Q: The target is a TetR family transcriptional regulator from Pseudomonadota: MAVKQRIRVGGRSARIQSAVHQAVRRLSAATNRDELTVPQIAAEAGVTPSTIYRRWGDLSALLADVAVQRLRPIADPEDTGAVASDLRVFIEQFMEEMSSPVGRALVRDVFSPSGETYPVQCGGFTREHLTTIVSRAKARGEAAFDIDEVIDHVVAPIIYHILYGDRELTLDYCHSLLDRVRSLPAETARPVRAPSLRANGSRERAPDDTAAKNLRLRRD

The starting binder is a nanobody: EVQLVESGGGVVQPGGSLRLSCAASGFFIEYYVLYWYRQAAGIERELIASITAGGRGKYVDSVKGRFTISRDNSENTMYLQMNSLRAEDTGLYYCTARLSNLFHPGPDDPQYWGQGTLVTVSS

In silico complex, binder last:
């Protein structure tokens, strides 16, 4: 290598971010979060502590950045073919995932730094998912729900109880909230299964060569 | 350092029950989606059940209603309760784990694999 080697800024910067984020995820799953340190993360990621401090400022900001990335939509909500069942499936998944130990830890991390940048982004992610469901309904010629009504009467109550830990979040509770959404068209007499497109070729195989996806999502 | 250790396999009569355990060390299972795979002789491994970090179990049709996957995060252990066992359930059972991705499809490949525990349903 010559006296000076240039790495494309976008490529190197993205690789450093990915390495640091993966180090945080792995270490958080293997050690007590209260014992996690910037030097430890830097060593795991193959960077210097000064790189982390320069890019994120402190540990709290790094953990929040990781949490936002883990909550960022990278796939559309399940498409069941009907707006009511699309929303129901999404809200069930939202409740179950956000109330899990990993979901609660990510919520905690998002709110730990000063300022509102990270919480605002996460609220935006929820709205993005609901917008996708509404857009699909309109493309099918269905009446769609009011997004603000769902946020106010379904999402907000769920987040409230996750934060306060004051009640068990059950599927029955989730469904009771959904039943109160006046803008939501009634679900048909029998739920329509989403086209199982991932059968899209059908058939999944053992994870011997090409890792099969999970039971349903891996097929899709 | 990371280990998944299955136990609870054995020989059982058709119609019988077994409970498999998968004890994890080197990581906290609460941050993982967990899976059971099985492999019959001469056949590729097949996914039979999964459980999300939030506790939602999913099953392939051939075991649905007969098998129950569960997790105990405080004991760092996953279980598979197998009821109404049939000869076709004979095989090597593996537990696997992958870091949870909340609103995302599960990963293509599990990150960790156990060594397997043998279940024989003798006719």
């Amino acid at each position: 290598m010559a006296v000076k080697q240039r790495i494309r800024v976008g490529g190197r910067s993205a690789r450093i971010q990915s390495a640091v984020h993966q180090a945080v995820r792995r270490l958080s799953a293997a050690t007590n979060r209260d014992e996690l340190t910037v030097p430890q993360i830097a060593a795991e990621a193959g960077v210097t502590p000064s790189t982390i401090y320069r890019r994120w400022g402190d540990l709290s900001a790094l953990l929040a950045d990781v949490a936002v990335q883990r909550l960022r939509p990278i796939a559309d909500p399940e498409d069941t073919g009907a707006v009511a069942s699309d929303l129901r499936v999404f809200i069930e998944q939202f409740m179950e995932e956000m109330s899990s130990p990993v979901g609660r830890a990510l919520v905690r991390d998002v709110f730990s730094p000063s300022g509102e940048t990270y919480p605002v982004q996460c609220g935006g992610f929820t709205r993005e998912h609901l917008t996708t469901i509404v857009s699909r309904a309109k493309a099918r010629g269905e009446a769609a729900f009011d997004i603000d009504e769902v946020i106010d009467h379904v999402v907000a109550p769920i987040i409230y109880h996750i934060l306060y830990g004051d009640r068990e979040l059950t599927l029955d509770y989730c469904h009771s909230l959904l039943d109160r959404v006046r803008s939501l068209p009634a679900e048909t007499a029998r739920p329509v299964r989403a086209p199982s497109l991932r059968a899209n070729g059908s058939r999944e195989r053992a994870p011997d060569d090409t890792a099969a996806k999970n039971l349903r999502l891996r097929r899709d | 350092e990371v280990q998944l250790v299955e136990s609870g396999g054995g020989v059982v009569q058709p119609g019988g029950s077994l409970r498999l355990s998968c004890a994890a060390s080197g990581f906290f299972i609460e941050y993982y989606v967990l899976y059971w795979y099985r492999q019959a002789a001469g056949i590729e491994r097949e996914l039979i059940a999964s459980i999300t970090a939030g506790g939602r179990g999913k099953y392939v049709d051939s075991v649905k209603g007969r098998f129950t996957i569960s997790r105990d995060n405080s004991e760092n252990t996953m279980y598979l309760q197998m009821n109404s066992l049939r000869a076709e359930d004979t095989g090597l059972y593996y537990c696997t784990a992958r870091l949870s991705n909340l609103f995302h499809p599960g990963p293509d490949d599990p990150q960790y694999w156990g060594q397997g525990t043998l279940v024989t349903v003798s006719s």

Where do they meet?

A: On a mostly helical surface. CDR1 lies against target A29 and V102, CDR2 forms a salt bridge with target E96, and CDR3 reaches from target R25 and R70 to the nonpolar F94, M98 and L106. Numbering is sequential along each chain, not an antibody scheme. All structures and binding effects here are computed, not measured.

Q: The first step pairs Y31T with F103M. Binder Y31 in CDR1 rests on target A29 and V102, and F103 in CDR3 on target F94 and M98. Which direction does binding move?

A: Downward, in the prediction, with no reliable pose. Losing two aromatic rings probably costs packing, but neither mutation can be blamed alone.

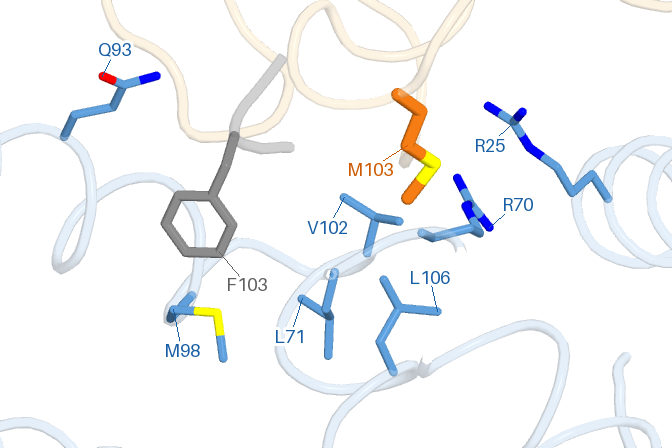
F103M on the earlier pose, with the old side chain gray, the new one orange, and target residues, including M98 and L106, blue. Here and below, any dashes link polar atoms that lie close in one sampled model; the discussion ignores those that don't recur across predictions.

Q: Binder Y59 in CDR2 has no consistent target contact. Should I expect Y59F to leave binding intact, or change it?

A: Expect it intact. The variant's pose is uncertain, but the hydroxyl seems dispensable. The starting design remains the current lead.

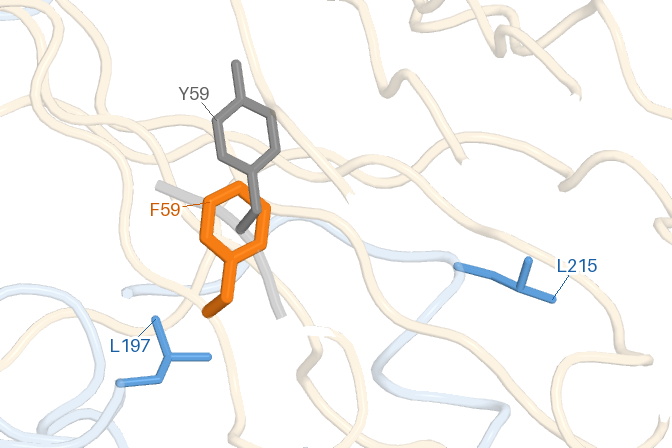
Y59F, shown with target L197 and L215.

Q: Binder N101 in CDR3 hydrogen-bonds to target R25. Does N101Q outperform the current lead?

A: No, it is predicted to underperform, and it cannot be placed confidently. Glutamine keeps the amide but adds a carbon, which may spoil the bond's geometry.

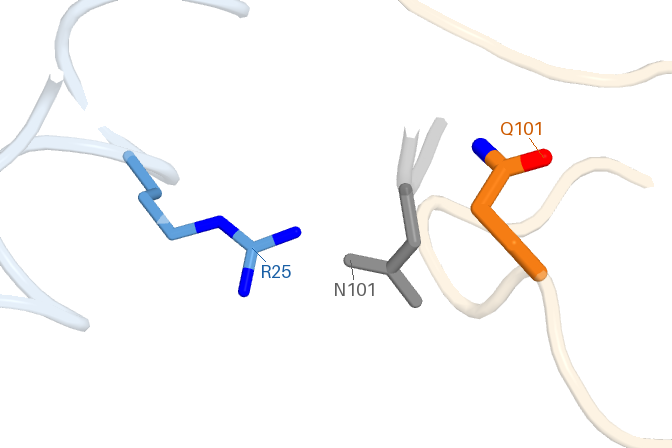
N101Q on the earlier pose, with target R25.

Q: Y31E alters only the binder tyrosine lying on target A29 and V102. What is the expected outcome?

A: Binding is likely impaired. No dependable pose emerges, but a charged carboxylate is plausibly a poor substitute for a ring against two nonpolar residues.

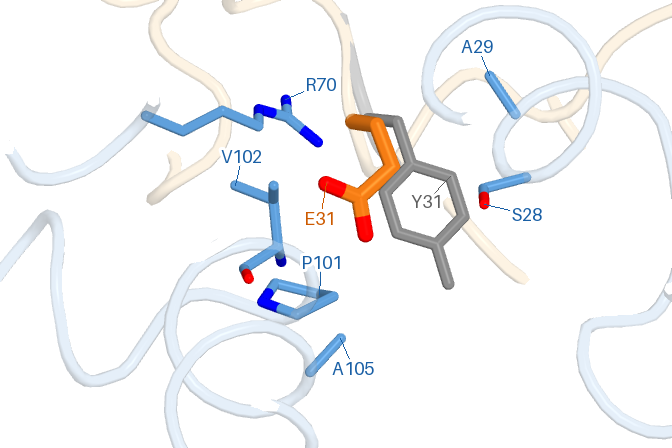
Y31E on the earlier pose, with target A29, P101 and V102.

Q: Binder Y32 in CDR1 touches target A29, and P105 in CDR3 touches target A75. Do Y32V and P105V make the binder stickier?

A: No, less sticky as modelled, and the pose is unresolved. Valine may reach less far than the ring or brace the loop less than proline; this step cannot separate the two.

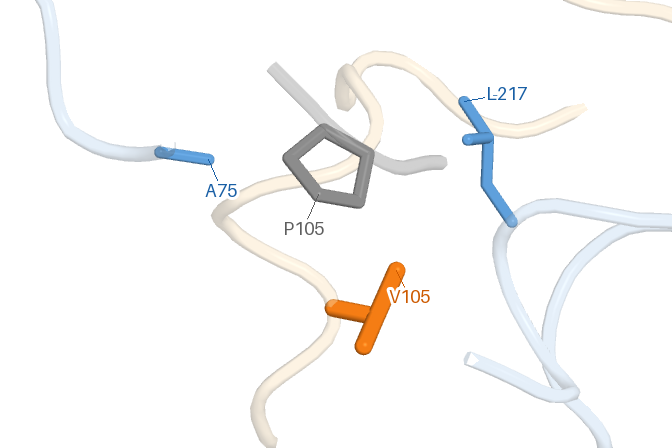
P105V on the earlier pose, with target A75 and L217.

Q: Binder G57 in CDR2 makes no lasting contact. Does G57T give the target a stronger partner?

A: Yes, a stronger one by prediction, so G57T enters the current lead. The pose shifts, yet threonine makes no lasting contact either, leaving the gain unexplained.

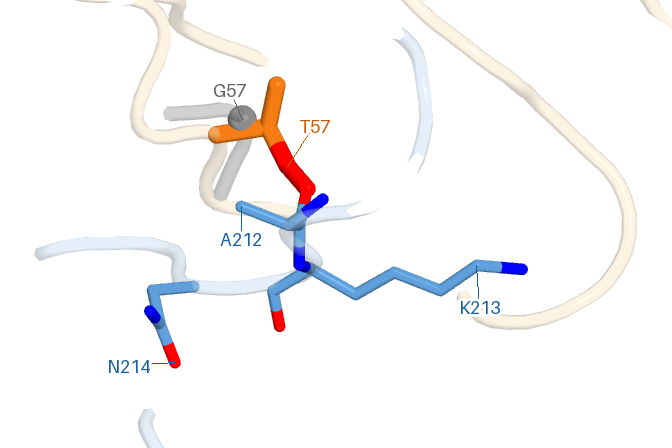
G57T with target A212, K213 and N214, the old binder overlaid on the new pose.

Q: Binder G26 in CDR1 grazes target A30, while A53 in CDR2 grazes target E97, S100, P101 and V102. Which way does binding move with G26W and A53R?

A: Sharply downward, the prediction says, without a trustworthy pose. Either bulky side chain might crowd the interface, and arginine might be repelled by target R70.

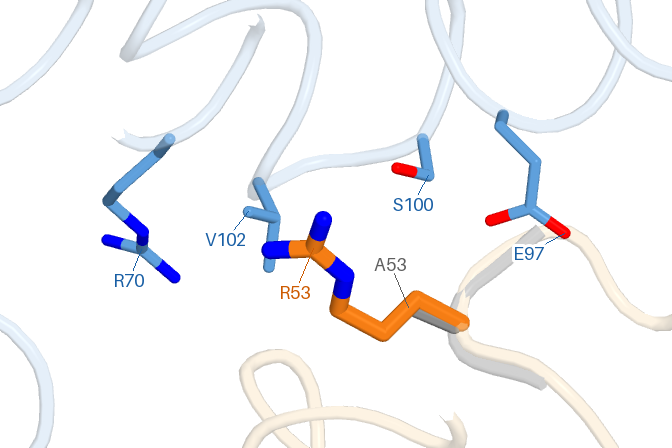
A53R on the earlier pose, with target R70, E97, S100 and V102.

Q: Next come Y32F and F103M. Binder Y32 touches target A29, and F103 now sits against target Q93, F94, E97 and M98. Should I expect binding to change?

A: Yes, expect a change for the better; both mutations are carried forward. In a shifted pose, F32 keeps target A29, M103 trades target M98 for F90, and binder P105 regains target A75. Flexible methionine may fit this helix better, though neither mutation is isolated. The result suggests that Y31T was the liability in the first step, but the backgrounds differ.

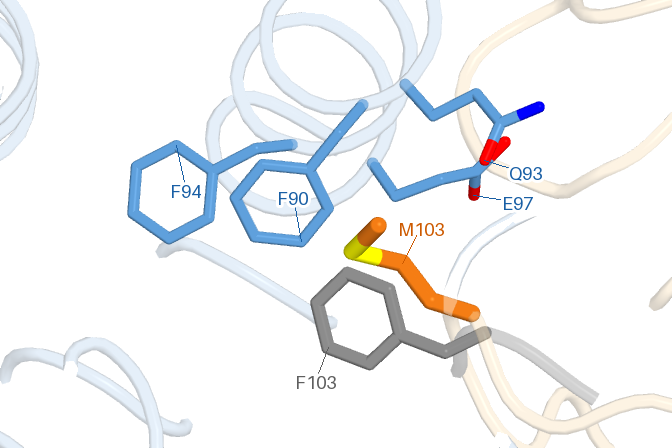
F103M with target F90, Q93, F94 and E97, the old binder overlaid on the new pose.

Q: Binder A53 only brushes the target around E97 and V102. Does A53Y outperform the current lead?

A: Yes, by a wide predicted margin, and it becomes the current lead. Y53 hydrogen-bonds to target R70, lies against target V102 and makes a backbone hydrogen bond to target E97. Tyrosine seems to fill spare room while offering a polar tip to the arginine. As the pose adjusts, binder L99 gains contacts with target R25 and R26, and binder N101 with target R70. Binder F28 and P105 lose their packing against target A29 and A75, respectively.

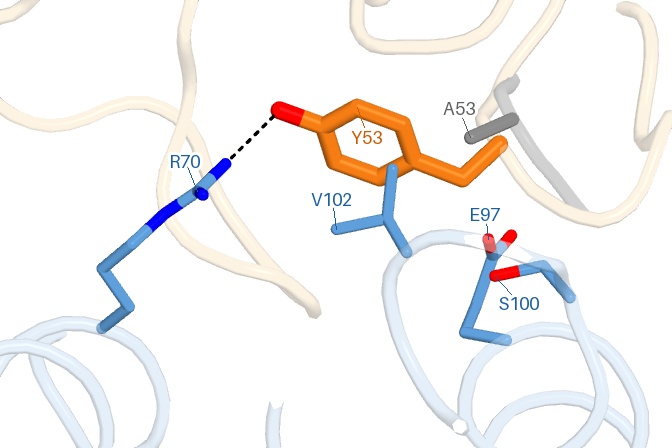
A53Y, shown with target R70, E97, S100 and V102.

Q: Y53W replaces that tyrosine, which engages target R70, E97 and V102. What outcome is expected?

A: Binding is likely much impaired. W53 leans on target S100 and V102 but lacks both hydrogen bonds. The pose moves, and binder T52 and G54 lose their bonds to target E97, although T52 picks up target E96. Aromatic bulk alone appears insufficient; tyrosine's shape and hydroxyl probably matter.

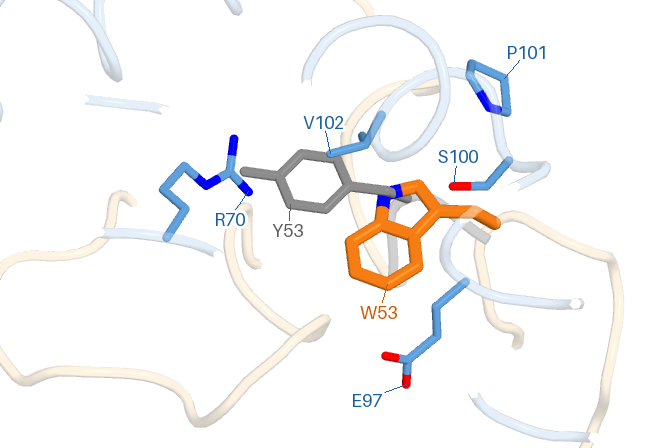
Y53W, shown with target R70, E97, S100 and V102.

Q: Binder G54 in CDR2 makes a backbone hydrogen bond to target E97. Does G54H give the target a stronger partner?

A: No, a far weaker one as computed. Histidine touches target E96 and hydrogen-bonds to target S99, but the binder shifts. Positions 52 and 54 let go of target E97, and Y53 loses its bond to target R70. A side chain here probably pushes the loop out of register.

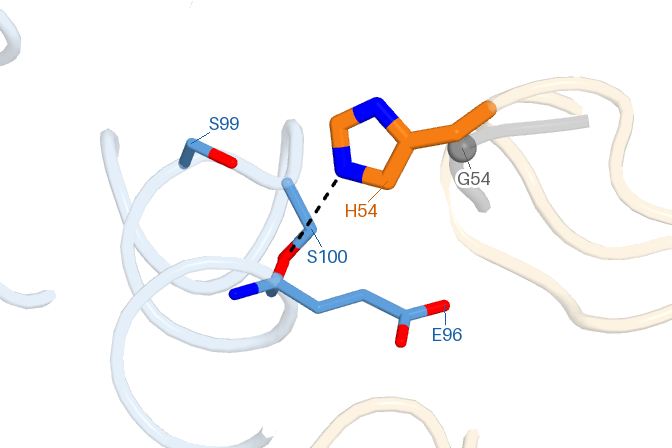
G54H with target E96, S99 and S100, the old binder overlaid on the new pose.

Q: Binder F28 in CDR1 bonds backbone to backbone with target A29 and covers target A30 and T31. Does F28I make the binder stickier?

A: No, it is predicted to be about equally sticky, so F28 stays. The pose shifts and the packing disappears, but the backbone bond survives, suggesting that the ring adds little.

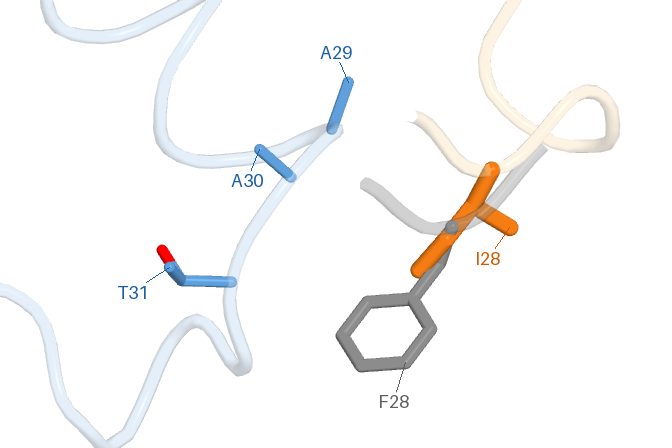
F28I, shown with target A29, A30 and T31.

Q: In CDR3, binder P105 skims target I74, and P107 has a backbone hydrogen bond to target K213. Which direction does binding move with P105Y and P107N?

A: Downward, as modelled. Y105 only skims target Q93 and E97, and N107 holds no stable contact. The altered pose adds polar contacts with target E92 and R72, but binder G54 loses its bond to target E97, and binder L102 leaves target M98 and G103. One or both prolines may help shape the loop.

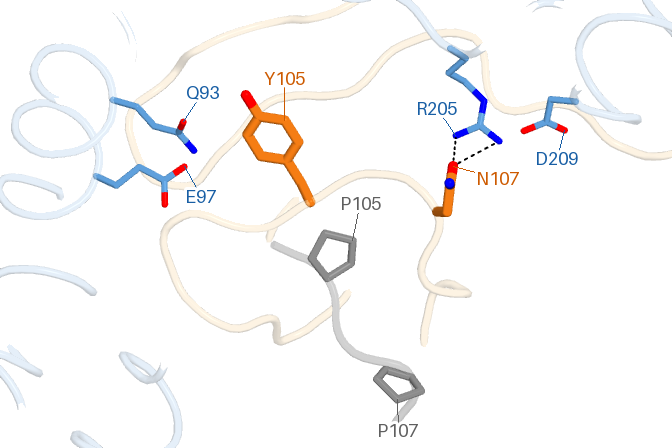
P105Y and P107N with target Q93, E97, R205 and D209, the old binder overlaid on the new pose.

Q: Binder N101 bonds to target R25 and touches target R70 and I74. Its neighbour L102 shares a backbone bond with target R70 and nestles among target L71, E97, M98, G103 and L106. Should I expect N101D with L102V to leave binding intact?

A: No, expect a large change for the worse. D101 forms a salt bridge with target R25 but leaves I74, and the new valine retains only target E97 and L106. The pose shifts, also breaking the bond from binder Y53 to target R70. Valine is probably too short for this pocket, though aspartate may share the blame.

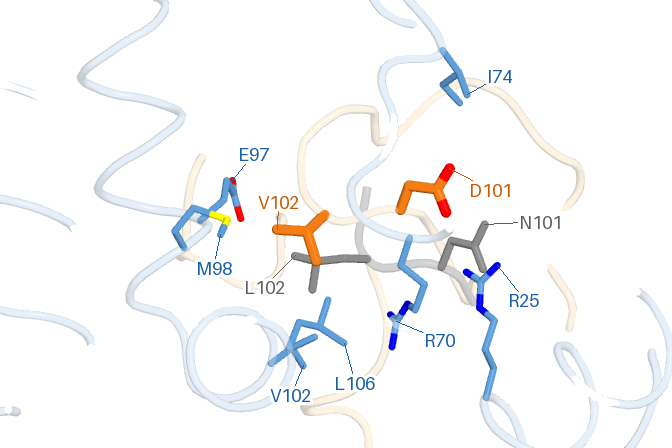
N101D and L102V, shown with target R25, R70, E97, M98 and L106.

Q: Which design ranks best overall?

A: The one carrying Y32F, A53Y, G57T and F103M. It is predicted to bind far better than the start, with a confidently modelled interface: EVQLVESGGGVVQPGGSLRLSCAASGFFIEYFVLYWYRQAAGIERELIASITYGGRTKYVDSVKGRFTISRDNSENTMYLQMNSLRAEDTGLYYCTARLSNLMHPGPDDPQYWGQGTLVTVSS

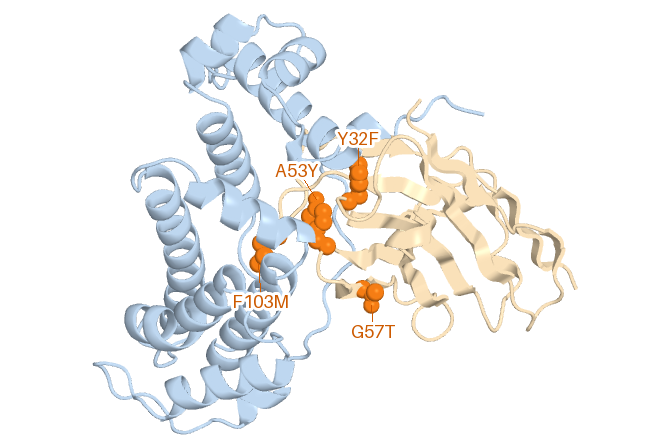
The final complex, with the target pale blue, the binder pale orange and side chains differing from the start as orange spheres.

Q: What does this target want from a binder?

A: In CDR2, the predictions favor Y53 spanning target R70 and V102, with T52 and G54 bonding to target E97 and R56 pairing with target E96. T57 is favored for unclear reasons.

In CDR3, they favor the short amide of N101 at target R25, which also pairs with binder D109. Nonpolar L102 and M103 cover the target patch formed by F90, F94, M98 and L106. In CDR1, they favor rings at 31 and 32 against target A29, while position 28 tolerates isoleucine.

They argue against glutamate at binder position 31, tryptophan at 53, histidine at 54 and glutamine at 101. Shortening L102, replacing P105 and P107, or introducing W26 and R53 also looks risky, though that evidence comes only from paired mutations.